# Mutating a nanobody against an archaeal DUF5611 protein

The target is a DUF5611 domain-containing protein from Archaea.

Target sequence: MRLYDFKRGHKKTLDDIASIMEELFGEVRSEEGRLIASYGALEKIEVWLEGSKMAVETTSKRVDNATAQDTLKRWNEFLFCVTGYTAKERKKKMSKT

Starting nanobody, numbered sequentially: QVQLQESGGGLVQAGGSLRLSCAASGSIFSVIMMGWYRQAPGKEREFVAGIIRRRVTFYADSVKGRFTISRDNDTVYLQMNSLKPEDTAVYYCAAYQSSPYNGEDILPYWGQGTQVTVSS

Co-folded model of the target and the binder:
């Protein structure tokens, strides 16, 4: 499980996140407050809210290099669109020393 | 390689309306999000509204119900209604492009800004 903060002004509801997942990953289903999708190398993408954070769980499968690269690109697009932080900003935020 | 040209700012009385436009050009493929930010003197730049690809929209709480973002091809608009003096700021258009070279990078591009002044 990974937890992601929202940038100031970028907080999303679960319905907002579902719209983003549908746009980026395609079909999304909802089960007991969790959003479920799949895309490329990500066999299962599970997303929910824990307090003021987005919780994420993923399962991967083996894919060719082109699919893996597309999956990584789409995943970083998803994280950016939801949280407002780029991967570079998230790494900087975690690095205090 | 993305150029952004803003227009539509100006002076307006409280309660009035303005429509901002931002035309994107250049290497605009893989632009995942376009949006508007604003910065008032002495304050940090803050998010106003965003549109993901062509249809998924999001707004800061302070502008919900008053502002509407929309996109037509490579031009994004911000319709601002019921303007208040606290909306006075420089409004910046932003575009975010997924890097064609690195699956992690999202590259920001900014317009020059357009002044919106709301008088009481």
């Amino acid at each position: 499980m990974r937890l992601y903060d929202f940038k100031r002004g970028h907080k999303k509801t679960l319905d907002d996140i579902a719209s983003i997942m549908e746009e980026l990953f395609g079909e999304v289903r909802s089960e007991e407050g969790r959003l479920i999708a799949s895309y490329g190398a990500l066999e299962k993408i599970e997303v929910w809210l824990e307090g003021s954070k987005m919780a994420v769980e993923t399962t991967s499968k083996r894919v060719d290099n082109a699919t893996a690269q597309d999956t990584l690109k789409r995943w970083n697009e998803f994280l950016f669109c939801v949280t407002g932080y780029t991967a570079k900003e998230r790494k900087k935020k975690m690095s205090k020393t | 390689q993305v150029q952004l040209q803003e227009s539509g700012g100006g002076l307006v009385q409280a309660g009035g309306s303005l429509r901002l436009s931002c035309a994107a050009s250049g290497s605009i493929f893989s632009v995942i999000m376009m949006g508007w930010y604003r910065q008032a003197p002495g304050k940090e730049r803050e998010f106003v509204a965003g549109i993901i690809r062509r249809r998924v929209t999001f707004y800061a709480d302070s502008v919900k119900g008053r502002f509407t973002i929309s996109r037509d091809n490579d031009t994004v608009y911000l319709q601002m209604n019921s303007l208040k003096p606290e909306d006075t700021a420089v409004y910046y258009c932003a575009a975010y492009q997924s890097s064609p070279y690195n699956g992690e990078d999202i590259l920001p591009y900014w317009g020059q800004g357009t002044q919106v002044t709301v008088s009481s």

Every structure here, and every gain, loss or tie in binding, is a computational estimate rather than a measurement.

## Round 1: I32Y, G103N

With I32Y and G103N, predicted affinity falls sharply from that of the starting design, our first template. In CDR1, Y32 keeps isoleucine's contacts with the target's E77 and C81 but loses F80. In CDR3, N103 reaches the target's Q69, L72 and K73. Tyrosine may be too bulky for its site, outweighing those additions.

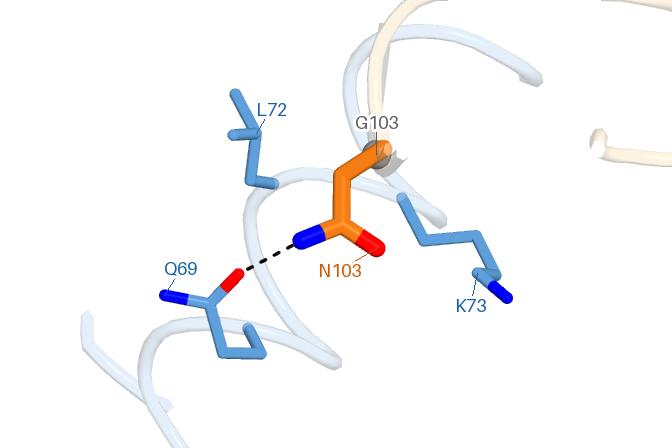
G103N beside the target's Q69, L72 and K73, with the old side chain gray, the new one orange and target residues blue. Here and below, any dashes link polar atoms that lie close in one sampled model; only those that persist from model to model count as bonds in the text.

## Round 2: F58Y, G103Y

The binder takes F58Y and G103Y, and its modelled grip stays about the same. In CDR2, Y58 holds the target's K12 but lets go of D16 and I20. Y103 trades a backbone hydrogen bond to the target's N76 for packing along Q69, L72 and K73 and a hydrogen bond to Q69. Losses and gains may cancel, and the template stays.

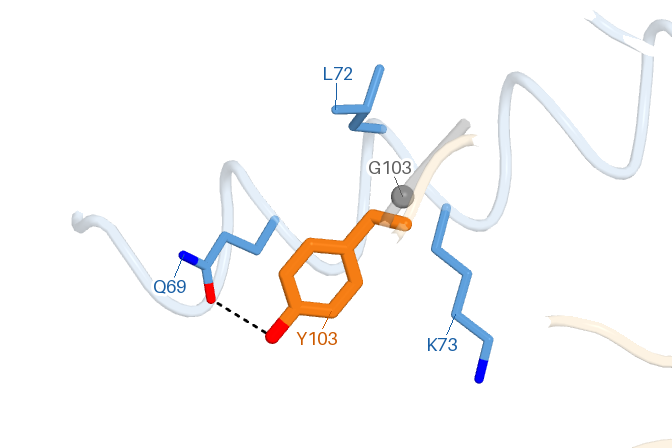
G103Y with the target's Q69, L72 and K73.

## Round 3: Y96F, G103P

After Y96F and G103P, predicted binding is better than the template's. F96 in CDR3 sits against the target's F80, as tyrosine did. P103 gives up the bond to the target's N76 but packs against L72 and K73, and the binder's E104 now reaches L72 too. Proline may stiffen the loop in a useful shape, though either mutation could be responsible. This becomes the template.

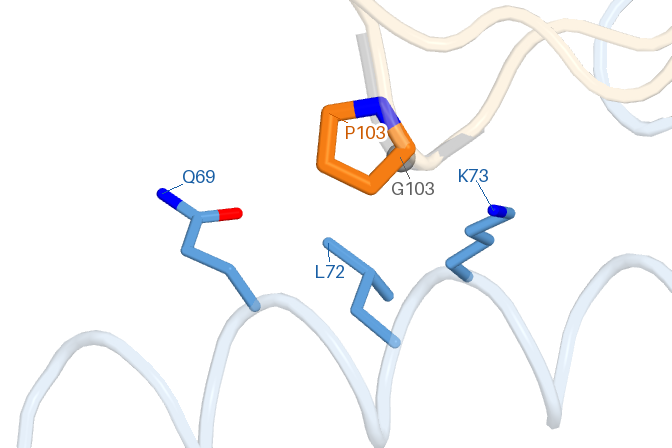
G103P with the target's Q69, L72 and K73.

## Round 4: R53G, F58L, F96Y, E104G

Set against the template, the R53G, F58L, F96Y and E104G variant is predicted to bind less well. L58 and Y96 keep their predecessors' partners. G53 loses arginine's packing and hydrogen bond at the target's E23, and G104 no longer packs against L72 and N76. The stripped side chains are plausible suspects, but neither is tested alone.

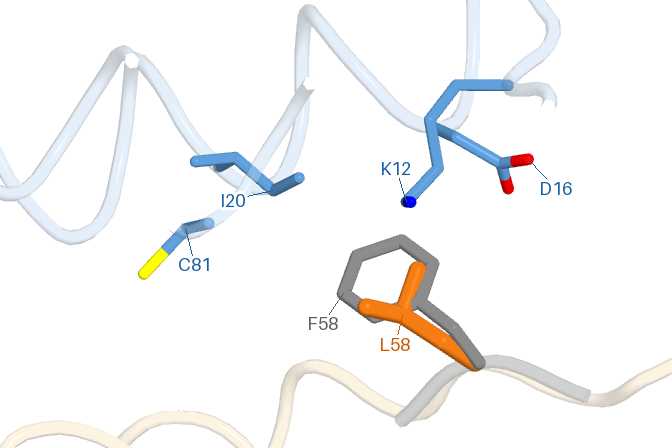
F58L with the target's K12, D16, I20 and C81.

## Round 5: F96W, S98E

Following F96W and S98E, computed affinity decreases. W96 still meets the target's F80. In CDR3, E98 gains a salt bridge to the target's K73, but replaces serine's hydrogen bond to E77 with a negative charge close to that glutamate. Repulsion may cost more than the bridge returns.

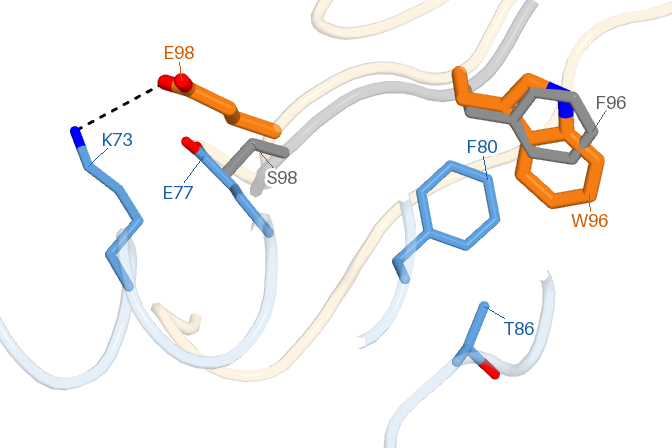
S98E and F96W with the target's K73, E77, F80 and T86.

## Round 6: I52W, V56Q, S98H, P103W

The binder is altered by I52W, V56Q, S98H and P103W, and its predicted grip loosens greatly. In CDR2, W52 spreads from the target's I20 and C81 onto E23, L24 and E77, while Q56 only grazes the helix valine rested on. H98 loses the hydrogen bond to the target's E77, and W103 loses L72. So much bulk probably unseats the binder.

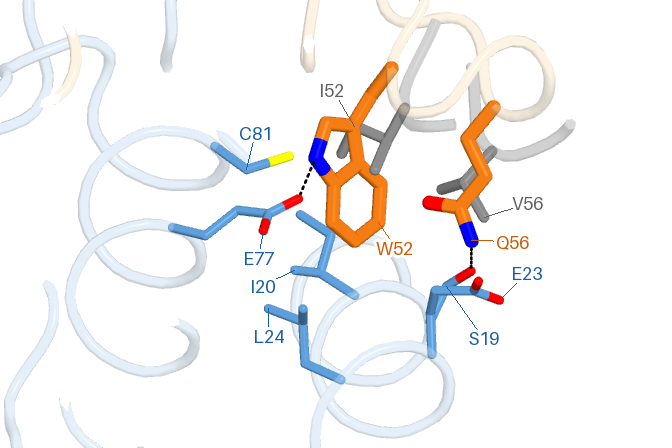
I52W and V56Q with the target's S19, I20, E23, L24, E77 and C81.

## Round 7: R53G, F58I, F96Y, Y101G

Binding after R53G, F58I, F96Y and Y101G is predicted to be far worse than the template's. G53 draws back from the target's E23, I58 loses I20, and Y96 stays on F80. Position 101 has no lasting target contact either way, but a glycine there could make CDR3 floppier.

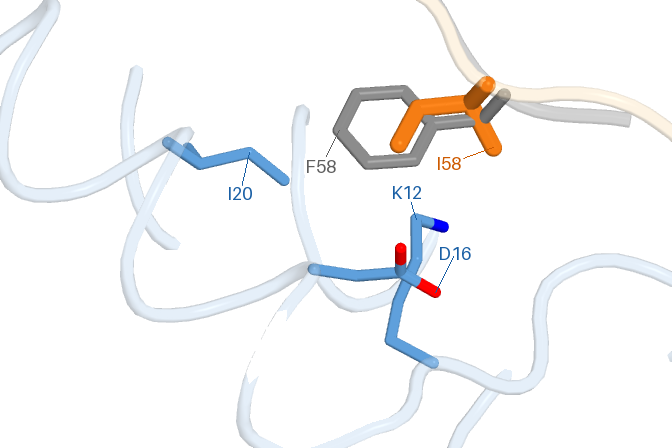
F58I with the target's K12, D16 and I20.

## Round 8: E104G, P108T

The E104G and P108T variant comes out weaker than the template in the model. G104 gives up packing on the target's L72 and N76, and the binder's M33, P103 and I106 each lose a contact. Position 108 stays off the interface, so the glutamate, the proline or both may help hold CDR3 in shape.

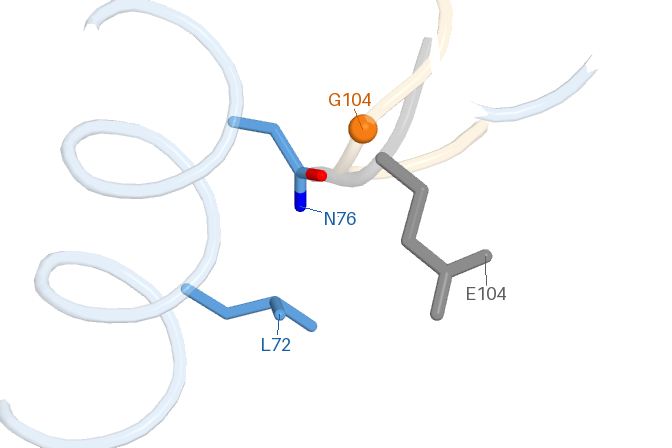
E104G with the target's L72 and N76.

## Round 9: I52V, F58I

With I52V and F58I, predicted affinity increases. V52 keeps the target's C81 and releases I20, which the binder's V56 picks up. I58 holds the target's K12 and I20 but leaves D16, which now forms a salt bridge with the binder's framework K64. Smaller hydrophobic side chains may let CDR2 settle more comfortably. Both join the template.

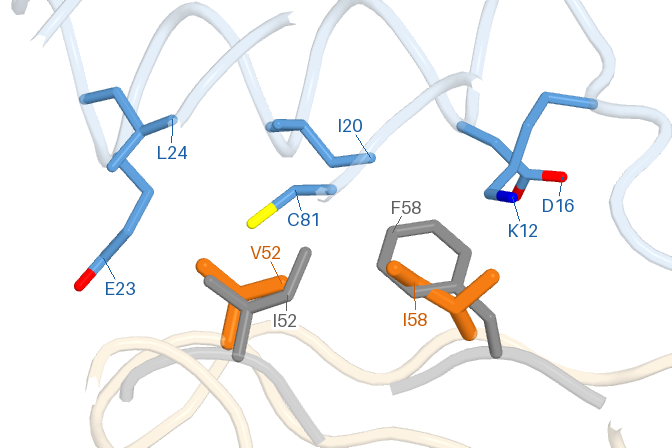
I52V and F58I with the target's K12, D16, I20, E23, L24 and C81.

## Round 10: I32V, M33L, M34I, R53G

The binder receives I32V, M33L, M34I and R53G, and its modelled grip tightens. V32 packs against the target's E77 and C81, L33 keeps F80, and I34 makes no steady contact. G53 sheds arginine's hold on the target's E23, along with a like charge near R74, and the binder's R54 backbone bonds to E23 instead.

All four carry forward. R53G also appeared in rounds 4 and 7, so its value may depend on its neighbours.

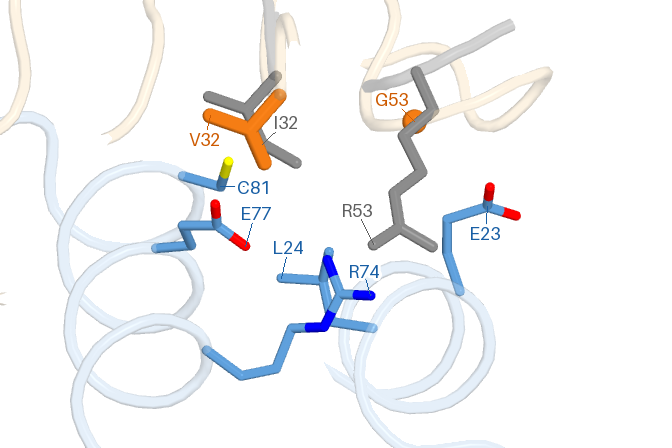
I32V and R53G with the target's E23, L24, R74, E77 and C81.

## Round 11: V56R, P103Y

After V56R and P103Y, computed binding is worse than the template's. R56 forms salt bridges with the target's E22 and E23 but abandons S19 and I20. Y103 adds the target's Q69, while the binder's E104 loses L72. Exposed salt bridges often repay little, and may not replace valine's close packing.

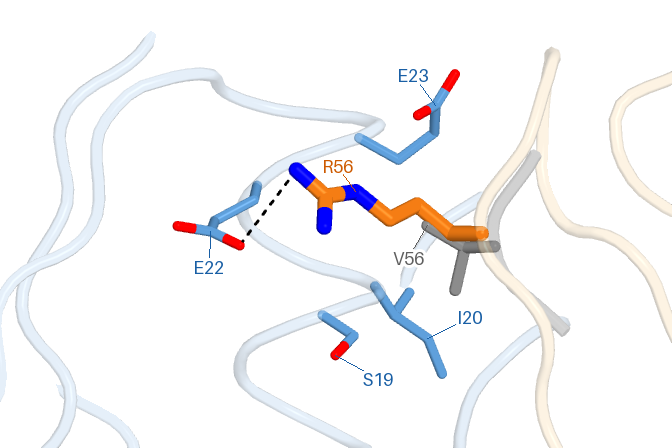
V56R with the target's S19, I20, E22 and E23.

## Round 12: L33V, V52T, G53Y, I58F

Against the template, the L33V, V52T, G53Y and I58F variant is predicted to be far inferior. T52 exchanges packing on the target's I20, L24 and C81 for a hydrogen bond to E23, likely a poor trade on a greasy patch. F58 loses the target's I20, and the binder's K64 loses its salt bridge. V33 keeps the target's F80, and Y53 adds almost nothing.

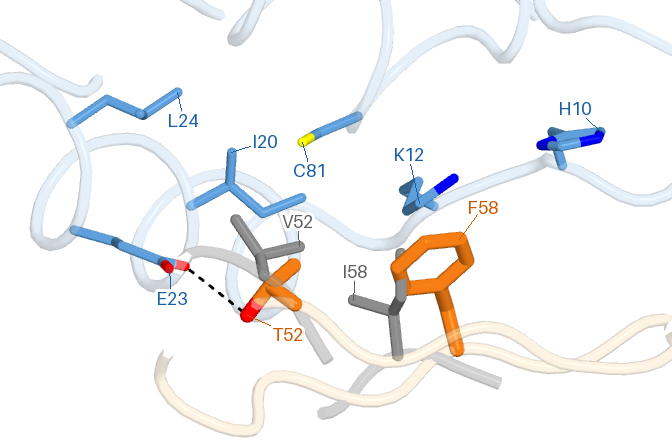
V52T and I58F with the target's H10, K12, I20, E23, L24 and C81.

## Round 13: S30R, L107I

Following S30R and L107I, predicted affinity holds about level. Neither position, in CDR1 and CDR3 respectively, touches the target consistently before or after, which fits the tie. The template is unchanged.

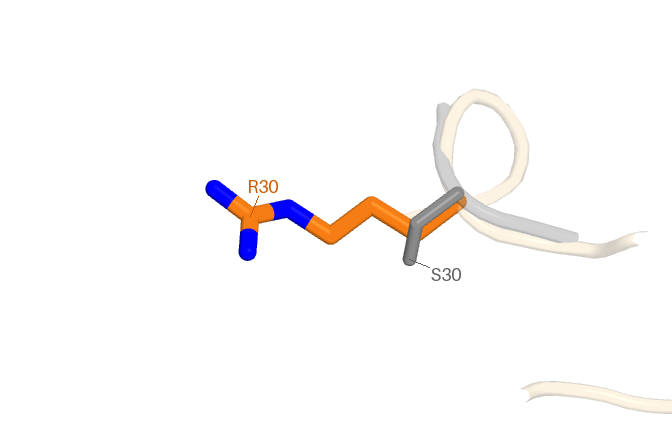
S30R, with no target residue near enough to draw.

## Round 14: V56A, F96I, P103Y, I106V

The binder is altered by V56A, F96I, P103Y and I106V, and its computed grip loosens. A56 no longer reaches the target's I20, V106 swaps E77 for T86, and I96 keeps F80, though the binder's L33 loses it. Y103 adds hydrogen bonds to the target's Q69 and N76, apparently too little to offset thinner hydrophobic packing.

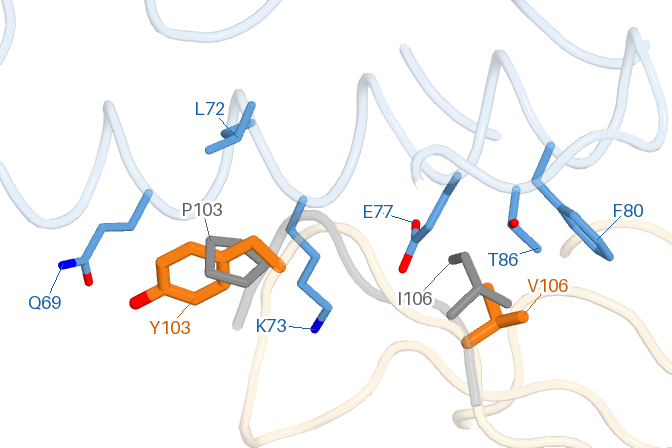
P103Y and I106V with the target's Q69, L72, K73, E77, F80 and T86.

## Round 15: F96L, P103R

Binding after F96L and P103R is predicted to be much worse than the template's. Both residues keep the same partners, so their own contacts don't explain the drop. Elsewhere, the binder's V32, L33 and I106 lose the target's C81, F80 and E77 respectively, suggesting a shift across the interface.

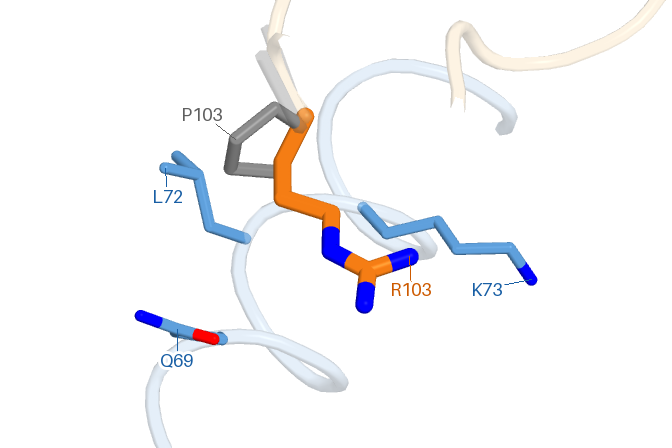
P103R with the target's Q69, L72 and K73.

## Round 16: L33A, G53R, V56S, S98E

The L33A, G53R, V56S and S98E variant falls far below the template in predicted binding. A33 loses the target's F80, and S56 leaves S19 and I20 while hydrogen-bonding to E23. R53 and E98 each gain a salt bridge, but sit near like charges on the target, R74 and E77. Polar contacts again seem a poor substitute for hydrophobic ones.

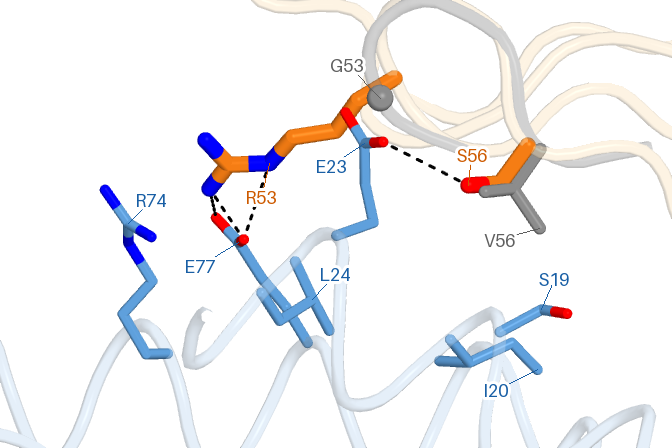
V56S and G53R with the target's S19, I20, E23, L24, R74 and E77.

## Round 17: V32I, V52L, R54H, P103E

With V32I, V52L, R54H and P103E, modelled affinity drops steeply. I32 loses the target's C81, and H54 loses the backbone bond to E23. L52 and E103 touch more of the target, yet the binder's L33, E104 and I106 each lose a contact. The larger side chains may crowd the fit.

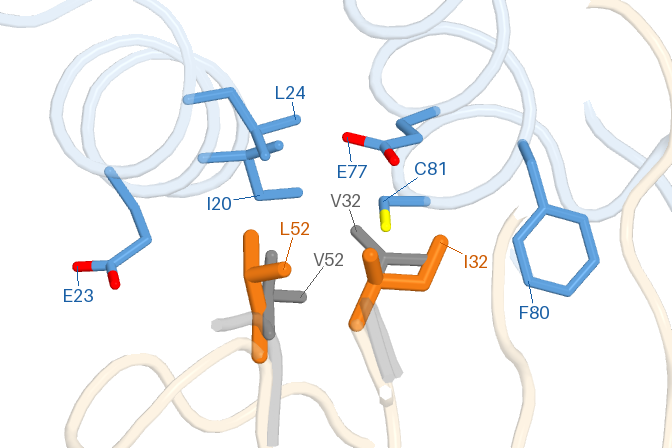
V52L and V32I with the target's I20, E23, L24, E77, F80 and C81.

## What the target wants

The best design is the round 10 template, carrying I32V, M33L, M34I, I52V, R53G, F58I, Y96F and G103P. It is predicted to bind far better than the start, with a confidently modelled interface.

Final sequence: QVQLQESGGGLVQAGGSLRLSCAASGSIFSVVLIGWYRQAPGKEREFVAGIVGRRVTIYADSVKGRFTISRDNDTVYLQMNSLKPEDTAVYYCAAFQSSPYNPEDILPYWGQGTQVTVSS

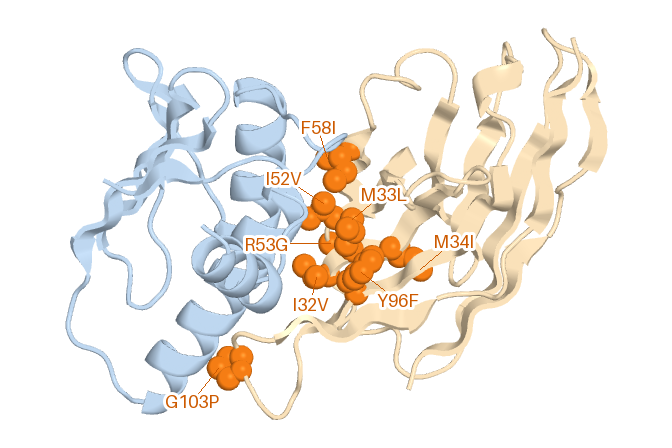
The final complex, with the target pale blue, the binder pale orange and the side chains changed from the start as orange spheres.

Mutations always came in groups, so single-position preferences are inferences. The predictions favor compact hydrophobic side chains at the binder's 32, 52, 56 and 58, three valines and an isoleucine that together cover the target's I20, L24 and C81. They favor surrounding the target's F80 with the binder's L33, F96 and I106, and laying proline at 103 against the target's L72 and K73.

Around that core, the favored polar contacts run from the binder's S98 to E77, its E104 to K91, its K64 to D16 and its R54 backbone to E23. The predictions argue against bulk at 32 or 52, polar residues at 52 or 56, glutamate at 98 and glycine at 104. Extra salt bridges and hydrogen bonds seem worth little here when they come at the cost of hydrophobic packing.